Scientist: A lone arginine stands out among the many threonines and alanines at this site on the minor tail protein of Immanueltrevirus.

The target sequence, possibly one domain of the protein, is: MSGNDNVSYTVRTVTTTGTTLSANDSILVMTGTGAKAVALQSGALAIPGRQYTVVNSGASGNITITPAAGLIDGAATLTVAPSAAATFVNDGTNWQLISVTA

The starting design, a 94-residue minibinder, is: SLSPAQRKAYKKLKNSIKKLAKALRKGDDKKILKNVKQVTKDIKAVKKADPNMSKDEQEELGAISIILSRLSDGKKLPHKDIADALEALVKDLP

This is the structural model for those sequences.
């Protein structure tokens, strides 16, 4: 029996320097150069199992990810370097880093 | 497209965010707290002056508000990274 079912996620691409992730987001791609910012809302974003991937496809500048509550990878913020991506999941209180790619 | 009152509100907000970023880079705790309070007031003023702001502007202000809330927690924040984020968010405001 074949297990070739593919999983597909919503991708939102922004050229602005900052945005806030919402309940409708999965994968955020930020394409701009220079410093960038992503904020994680509380409430709907704080439910266990909520997962996001943030991709920094810009030529320069870090993304600083700031959750409204709790910690992300044990800290107040998470930094995503150019050409990198981070995937993290909410455990009910904090955001747990699943993976970082470069 | 923005009225003079709306332009004034956004300008005041951008100025207070820049002062907050500068205070963060210097590690000046008194100025940080002062400017968090001022940015909070200026966000309220922008929301009153521009109640029909675009989705992008709503998301920028939302991100700023989240950062302000974390700064009010007061603990071991990466001031350089936060200042960089605030300066980035300012660039896209009207």
């Amino acid at each position: 029996m074949s297990g070739n079912d593919n999983v597909s996620y919503t991708v939102r691409t922004v050229t602005t320097t900052g945005t806030t992730l919402s309940a409708n987001d999965s994968i955020l791609v930020m394409t701009g150069t220079g410093a960038k910012a992503v904020a994680l809302q509380s409430g709907a974003l704080a439910i266990p199992g909520r997962q996001y991937t943030v991709v920094n496809s810009g030529a320069s500048g870090n993304i600083t990810i700031t959750p409204a509550a709790g910690l992300i990878d044990g800290a107040a913020t998470l930094t995503v370097a150019p050409s990198a991506a981070a995937t993290f999941v909410n455990d009910g209180t904090n955001w747990q880093l699943i993976s970082v790619t470069a | 497209s923005l009225s003079p009152a709306q332009r004034k509100a956004y300008k005041k907000l951008k100025n207070s965010i820049k002062k907050l970023a500068k205070a963060l880079r210097k590690g000046d705790d008194k100025k940080i707290l002062k400017n968090v309070k001022q940015v909070t007031k200026d966000i309220k003023a922008v929301k009153k002056a521009d109640p029909n702001m675009s989705k992008d502007e709503q998301e920028e202000l939302g991100a700023i508000s989240i950062i302000l809330s974390r700064l009010s927690d007061g603990k071991k924040l990466p001031h350089k990274d936060i200042a960089d984020a605030l300066e980035a968010l300012v660039k896209d405001l009207p």

How do they fit together?

Colleague: Every structure and every shift in binding here comes from prediction, not measurement. The binder lays helices 3 and 4 across the target's strands and loops. On helix 3, E59 forms a salt bridge with that arginine, target R12, while R70 hydrogen-bonds to the backbone of target P67 and G70. On helix 4, D92 hydrogen-bonds to target T17. Each candidate is compared with its parent, the best design so far.

Scientist: What does I66Q do on helix 3?

Colleague: It ranks worse. Isoleucine rests against target A39, Q41 and A68. Glutamine leaves Q41, reaches target T66 and P67, and hydrogen-bonds to the backbone of L40 and T66. Nearby, binder I67 and R70 lose some packing. The new bonds may not repay the cost of taking an amide out of water.

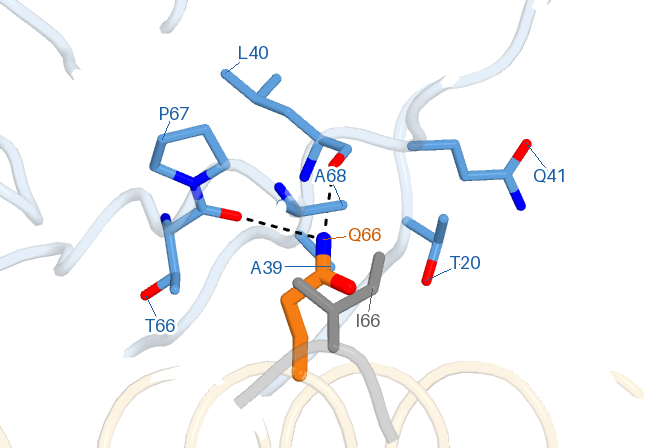
I66Q near target A39, L40, T66 and A68, with the old side chain gray, the new one orange and target residues blue. These views use one predicted model apiece and draw its polar contacts as dashes; the text goes by what most predictions agree on, which may be fewer bonds.

Scientist: And I66Y/R70I, both on that helix?

Colleague: Predicted affinity falls sharply, and the model cannot place the binder reliably. Isoleucine cannot make arginine's side-chain hydrogen bonds, and tyrosine may crowd the patch around target A39, but either substitution could be responsible.

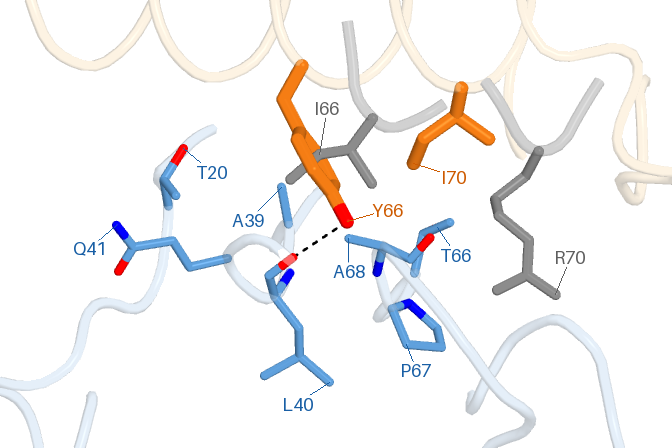
I66Y/R70I, shown with target A39, Q41, P67 and A68.

Scientist: How about I67L, next door?

Colleague: It comes out behind in the prediction. Both isomers touch target T66, and binder D92 even adds a hydrogen bond to the backbone of target G18. The contacts don't explain the loss.

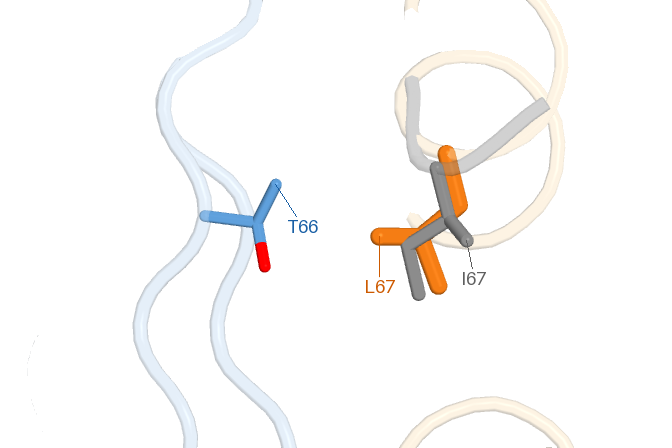
I67L beside target T66.

Scientist: What happens with E60L/R70Y?

Colleague: That candidate is far less likely to bind, by the model, and has no dependable bound structure. In the parent, E60 on helix 3 lies against target G18 and hydrogen-bonds to its backbone, while R70 holds the loop around target G70. Replacing both charged side chains may loosen the helix at separate points, though their effects can't be told apart.

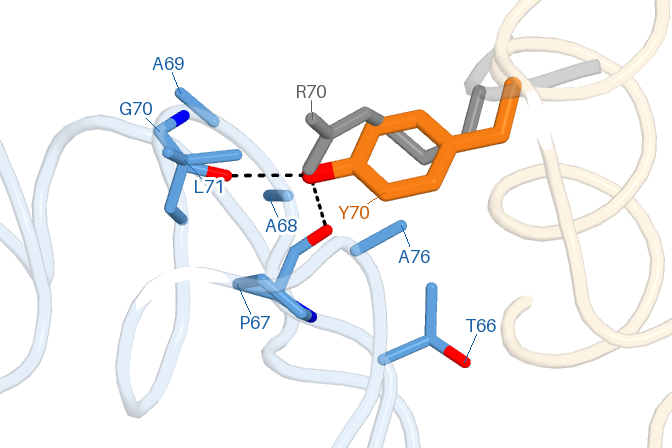
R70Y with target P67, A68, A69 and G70.

Scientist: Over on helix 4, what about L89Y?

Colleague: Predicted affinity rises, so this becomes the parent. Leucine sits against target G18 and A37, whereas tyrosine only grazes T17. Binder A88 also loses contacts with target T17, A35 and K36, while binder E60 gains a hydrogen bond to the T17 backbone. That mixed exchange offers no clear reason for the gain.

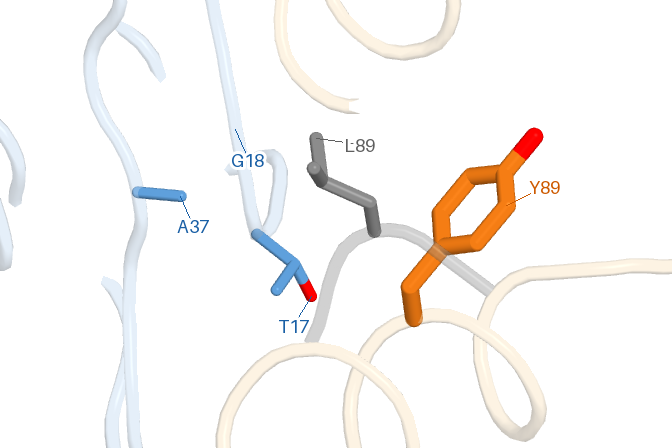
L89Y near target T17, G18 and A37.

Scientist: With Y89 in place, how does E60Y/I66F fare?

Colleague: It ranks far worse. Y60 still touches target G18 but lacks glutamate's bond to the T17 backbone. F66 keeps isoleucine's partners and spreads onto target L40, T66 and P67. The binder shifts, E59 loses its salt bridge to target R12 and its bond to T19, and binder A63 loses its backbone bond to target T20. One or both rings may push helix 3 out of register.

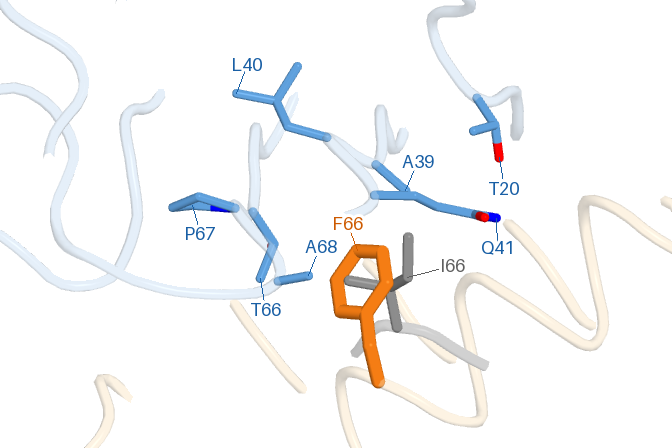
I66F among target A39, L40, Q41, T66, P67 and A68.

Scientist: What does the model make of A63P/I66V?

Colleague: The pair comes out ahead in the prediction, and both join Y89 in the parent. Alanine's contact is a backbone hydrogen bond to target T20. Proline has no amide hydrogen to donate, but its ring nestles against target G18, T19, A37, V38 and A39. Valine keeps target A39 and A68 and trades Q41 for T66, which binder I67 releases. Compact side chains plausibly let the helix lie close to the strands, though neither substitution can take the credit alone.

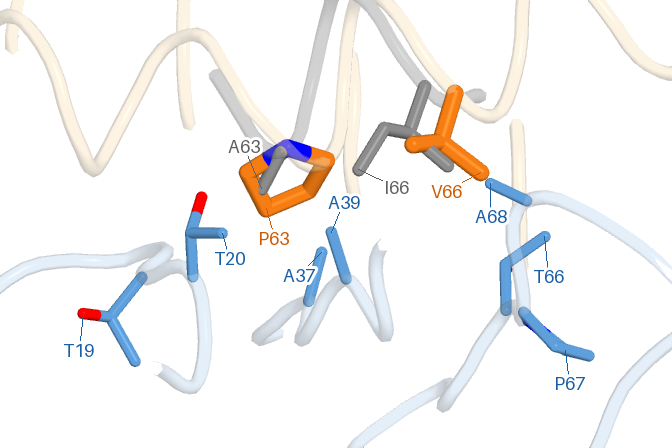
A63P/I66V against target T19, T20, A37, A39, T66 and A68.

Scientist: Back on helix 4, what follows from Y89H?

Colleague: Predicted affinity falls. Histidine settles against target G18 in place of tyrosine's light touch on T17, with no other contact changing. Leucine also touches G18 and also trails tyrosine, so that contact is a poor guide here. Y89 stays.

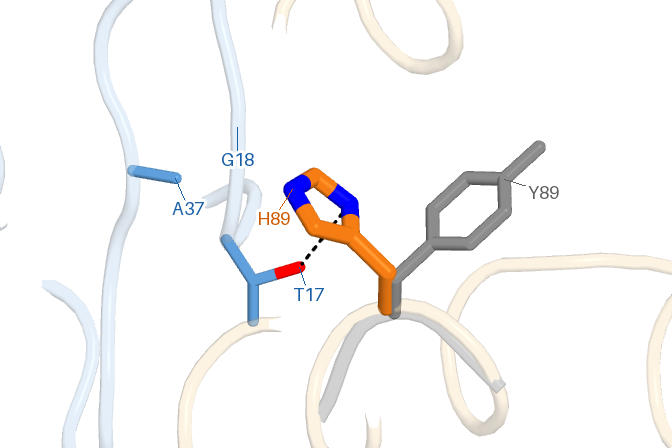
Y89H with target T17, G18 and A37.

Scientist: And E60I by itself?

Colleague: It comes out far behind in the prediction. In this parent, glutamate hydrogen-bonds to target T17 and leans on G18. Isoleucine finds no lasting partner, and the binder also loses P63's contact with target V38 and P78's with target T77. A hydrophobic side chain probably suits this hydroxyl-rich stretch poorly.

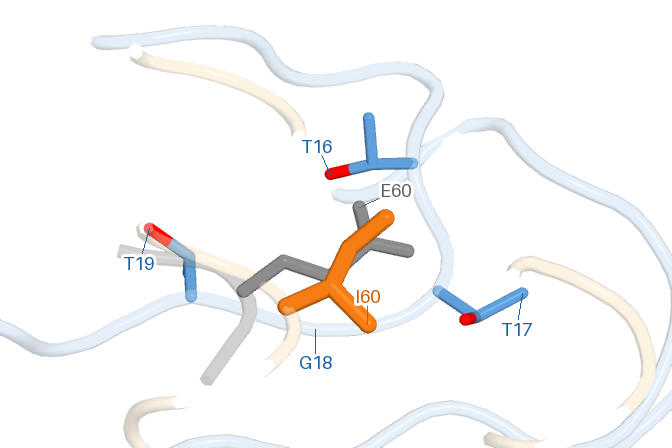
I60 replacing E60 (E60I) beside target T16, T17, G18 and T19.

Scientist: What about the smaller E60V?

Colleague: It too ranks far worse. Valine retains the contact with target G18 but cannot bond to the T17 hydroxyl. Glutamate's charge or polarity may be what matters, and beta-branched residues such as valine and isoleucine are also less at home in a helix.

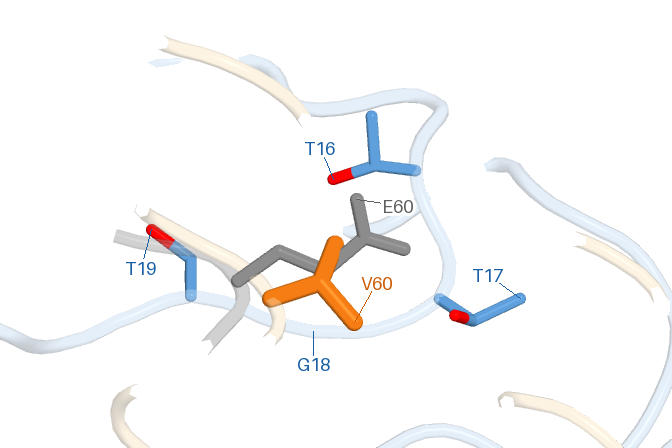
E60V beside target T16, T17, G18 and T19.

Scientist: How does D92E compare, on helix 4?

Colleague: Predicted affinity is essentially unchanged, so the parent keeps D92. Both acids hydrogen-bond to the side chain and backbone of target T17, and the longer glutamate also touches T16. Binder E60 moves its hydrogen bond from target T17 to T16. The loop seems to accept a carboxylate at either reach.

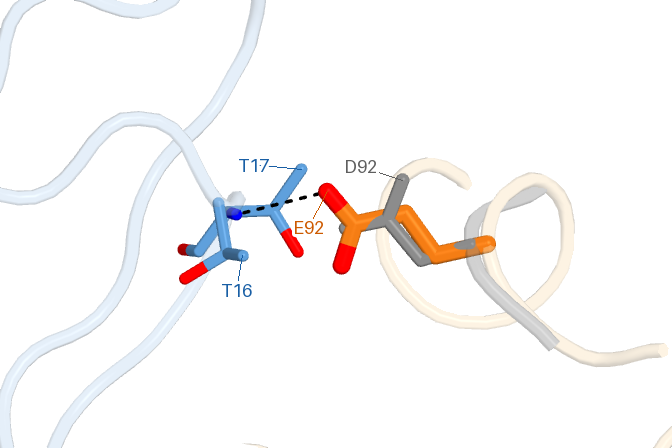
D92E next to target T16 and T17.

Scientist: What comes of R70Y/I82L?

Colleague: Binding is far less likely, by the model, and no trustworthy arrangement emerges. In the parent, I82 on helix 4 only brushes target T64, while R70 bonds to the target backbone and lies along A68 and A69. Losing arginine is the likelier cause, since every candidate replacing it fares badly, but each carries another substitution too.

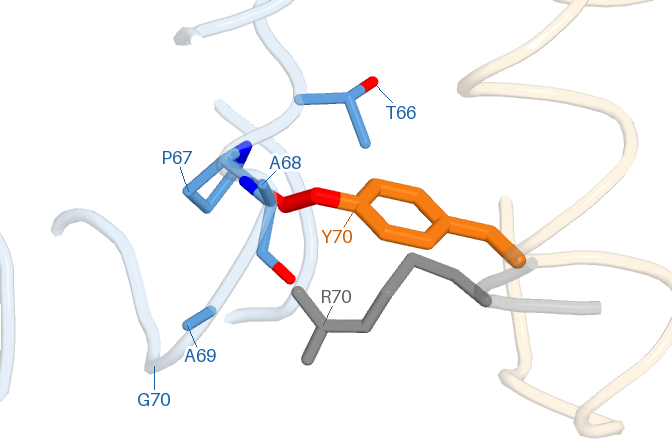
R70Y alongside target T66, P67, A68, A69 and G70.

Scientist: And E60I/P63H?

Colleague: Predicted affinity falls steeply, with the binder's position too uncertain to read new contacts. E60I is already damaging alone, so histidine's share is unknown. Its larger ring may fit poorly where proline meets the target strands around T19 and A39.

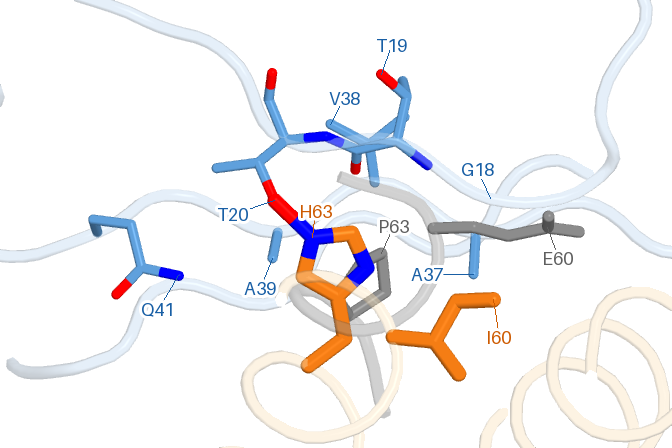
E60I/P63H with target G18, T19, T20, A37, V38 and A39.

Scientist: What if the only substitution is P63I?

Colleague: That ranks far worse. Isoleucine keeps target G18, T19 and A39 but misses A37 and V38. Contacts rearrange elsewhere too: binder K75 reaches target A76, for example, while binder A88 leaves target A35 and binder E60 loses its bond to target T17. This suggests that proline's compact shape matters more than hydrophobicity alone.

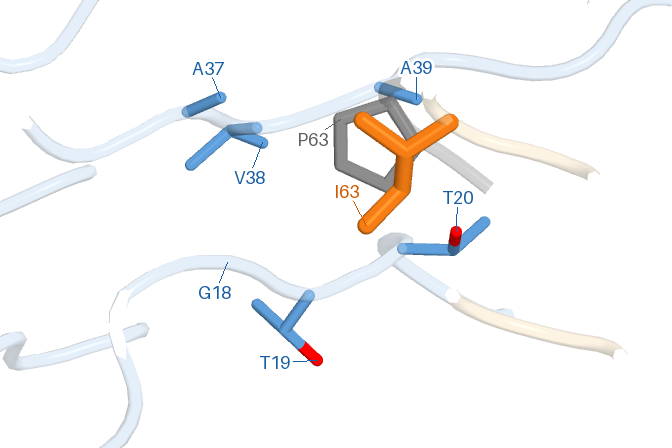
P63I facing target G18, T19, A37, V38 and A39.

Scientist: How does A88Q do on helix 4?

Colleague: It finishes about level in the prediction, and A88 stays. Glutamine touches target T17 and A35, just as alanine does. Binder E60 loses its hydrogen bond to target T17 here without evident cost, so that bond alone is unlikely to explain the preference for glutamate at 60.

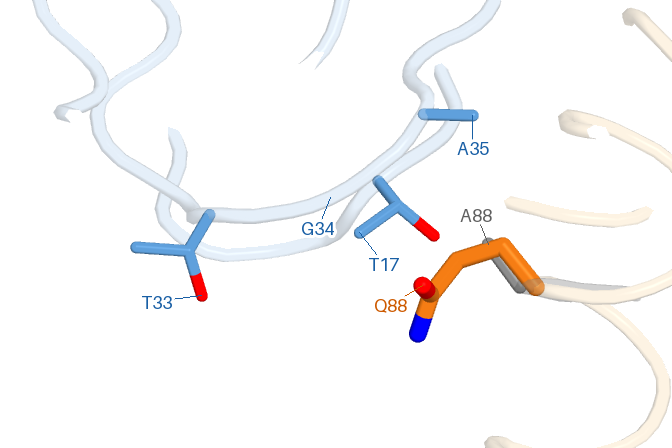
A88Q near target T17, T33, G34 and A35.

Scientist: A turn along the helix, what about A85V?

Colleague: It is more likely to bind, by the model, and is carried forward. Alanine only skims target A35, K36 and A37, whereas valine packs against A37, probably filling a small gap. Binder E59 gains packing on target T20, and binder Y89 on target T17. The gain comes despite lost hydrogen bonds from binder E59 and E60 to target T19 and T17, respectively.

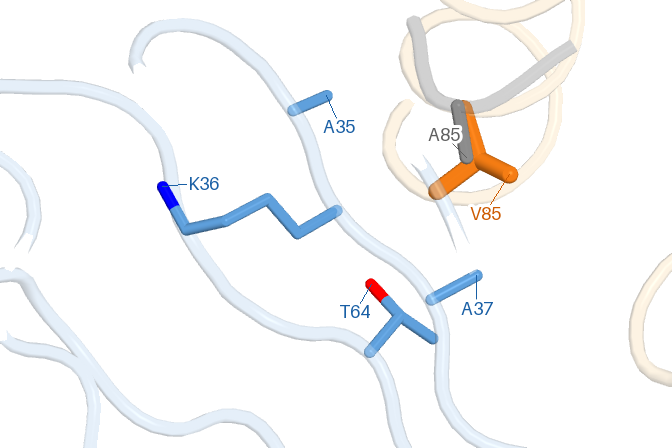
A85V with target A35, K36, A37 and T64.

Scientist: And A88I on that parent?

Colleague: It comes out behind in the prediction. Isoleucine keeps alanine's contact with target A35 and adds T17. Over on helix 3, E59 regains target T19 but loses its backbone hydrogen bonding and packing with T20. A branched side chain at 88 may alter how the binder sits, given that the longer glutamine, unbranched near the backbone, is tolerated in the earlier parent.

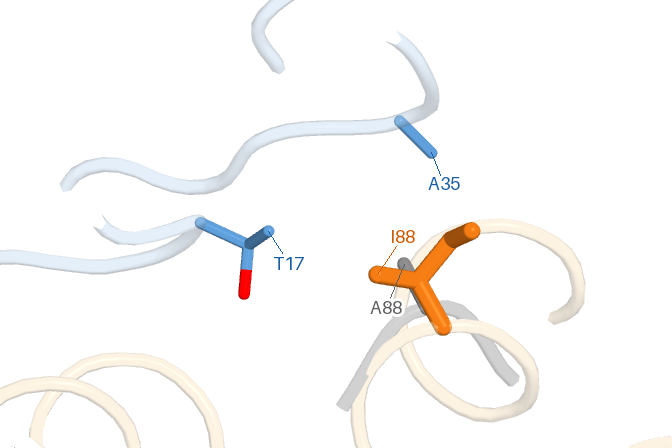
A88I beside target T17 and A35.

Scientist: Which design is best overall?

Colleague: The one carrying A63P/I66V/A85V/L89Y. It ranks far better than the start, and its interface is predicted with confidence.

Its sequence is: SLSPAQRKAYKKLKNSIKKLAKALRKGDDKKILKNVKQVTKDIKAVKKADPNMSKDEQEELGPISVILSRLSDGKKLPHKDIADVLEAYVKDLP

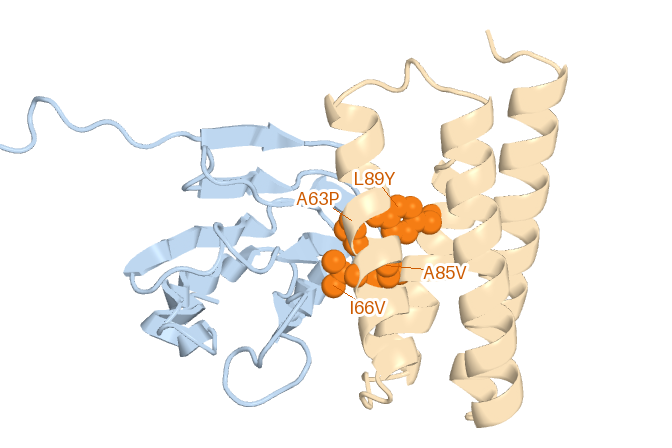
The whole complex, with the target pale blue, the binder pale orange and the side chains of A63P/I66V/A85V/L89Y as orange spheres.

Scientist: So what does this target want from a binder?

Colleague: The predictions favor a compact nonpolar center with polar groups around it. In the center, binder P63 fits against the target strands at G18, T19 and A37 through A39, binder V66 covers target A39, T66 and A68, and binder V85 meets target A37.

Around that, they favor glutamate at binder 60, although it ends up only resting on target T16, and either acid at binder 92 to hydrogen-bond with target T17. Binder R70 appears important for holding the backbone of target P67 and G70, on the evidence of paired substitutions. Binder E59 pairs with target R12 and binder P78 touches target T77, though neither is varied. Tyrosine is preferred at binder 89 for reasons the contacts leave open, and alanine suffices at 88.

In the binder, the predictions argue against hydrophobic replacements at 60, isoleucine at 63 or 88, leucine at 67, glutamine at 66 and, less certainly, aromatic rings at 66 or any loss of R70. Touching more of this target does not reliably raise predicted affinity, so added bulk is favored only where it fits.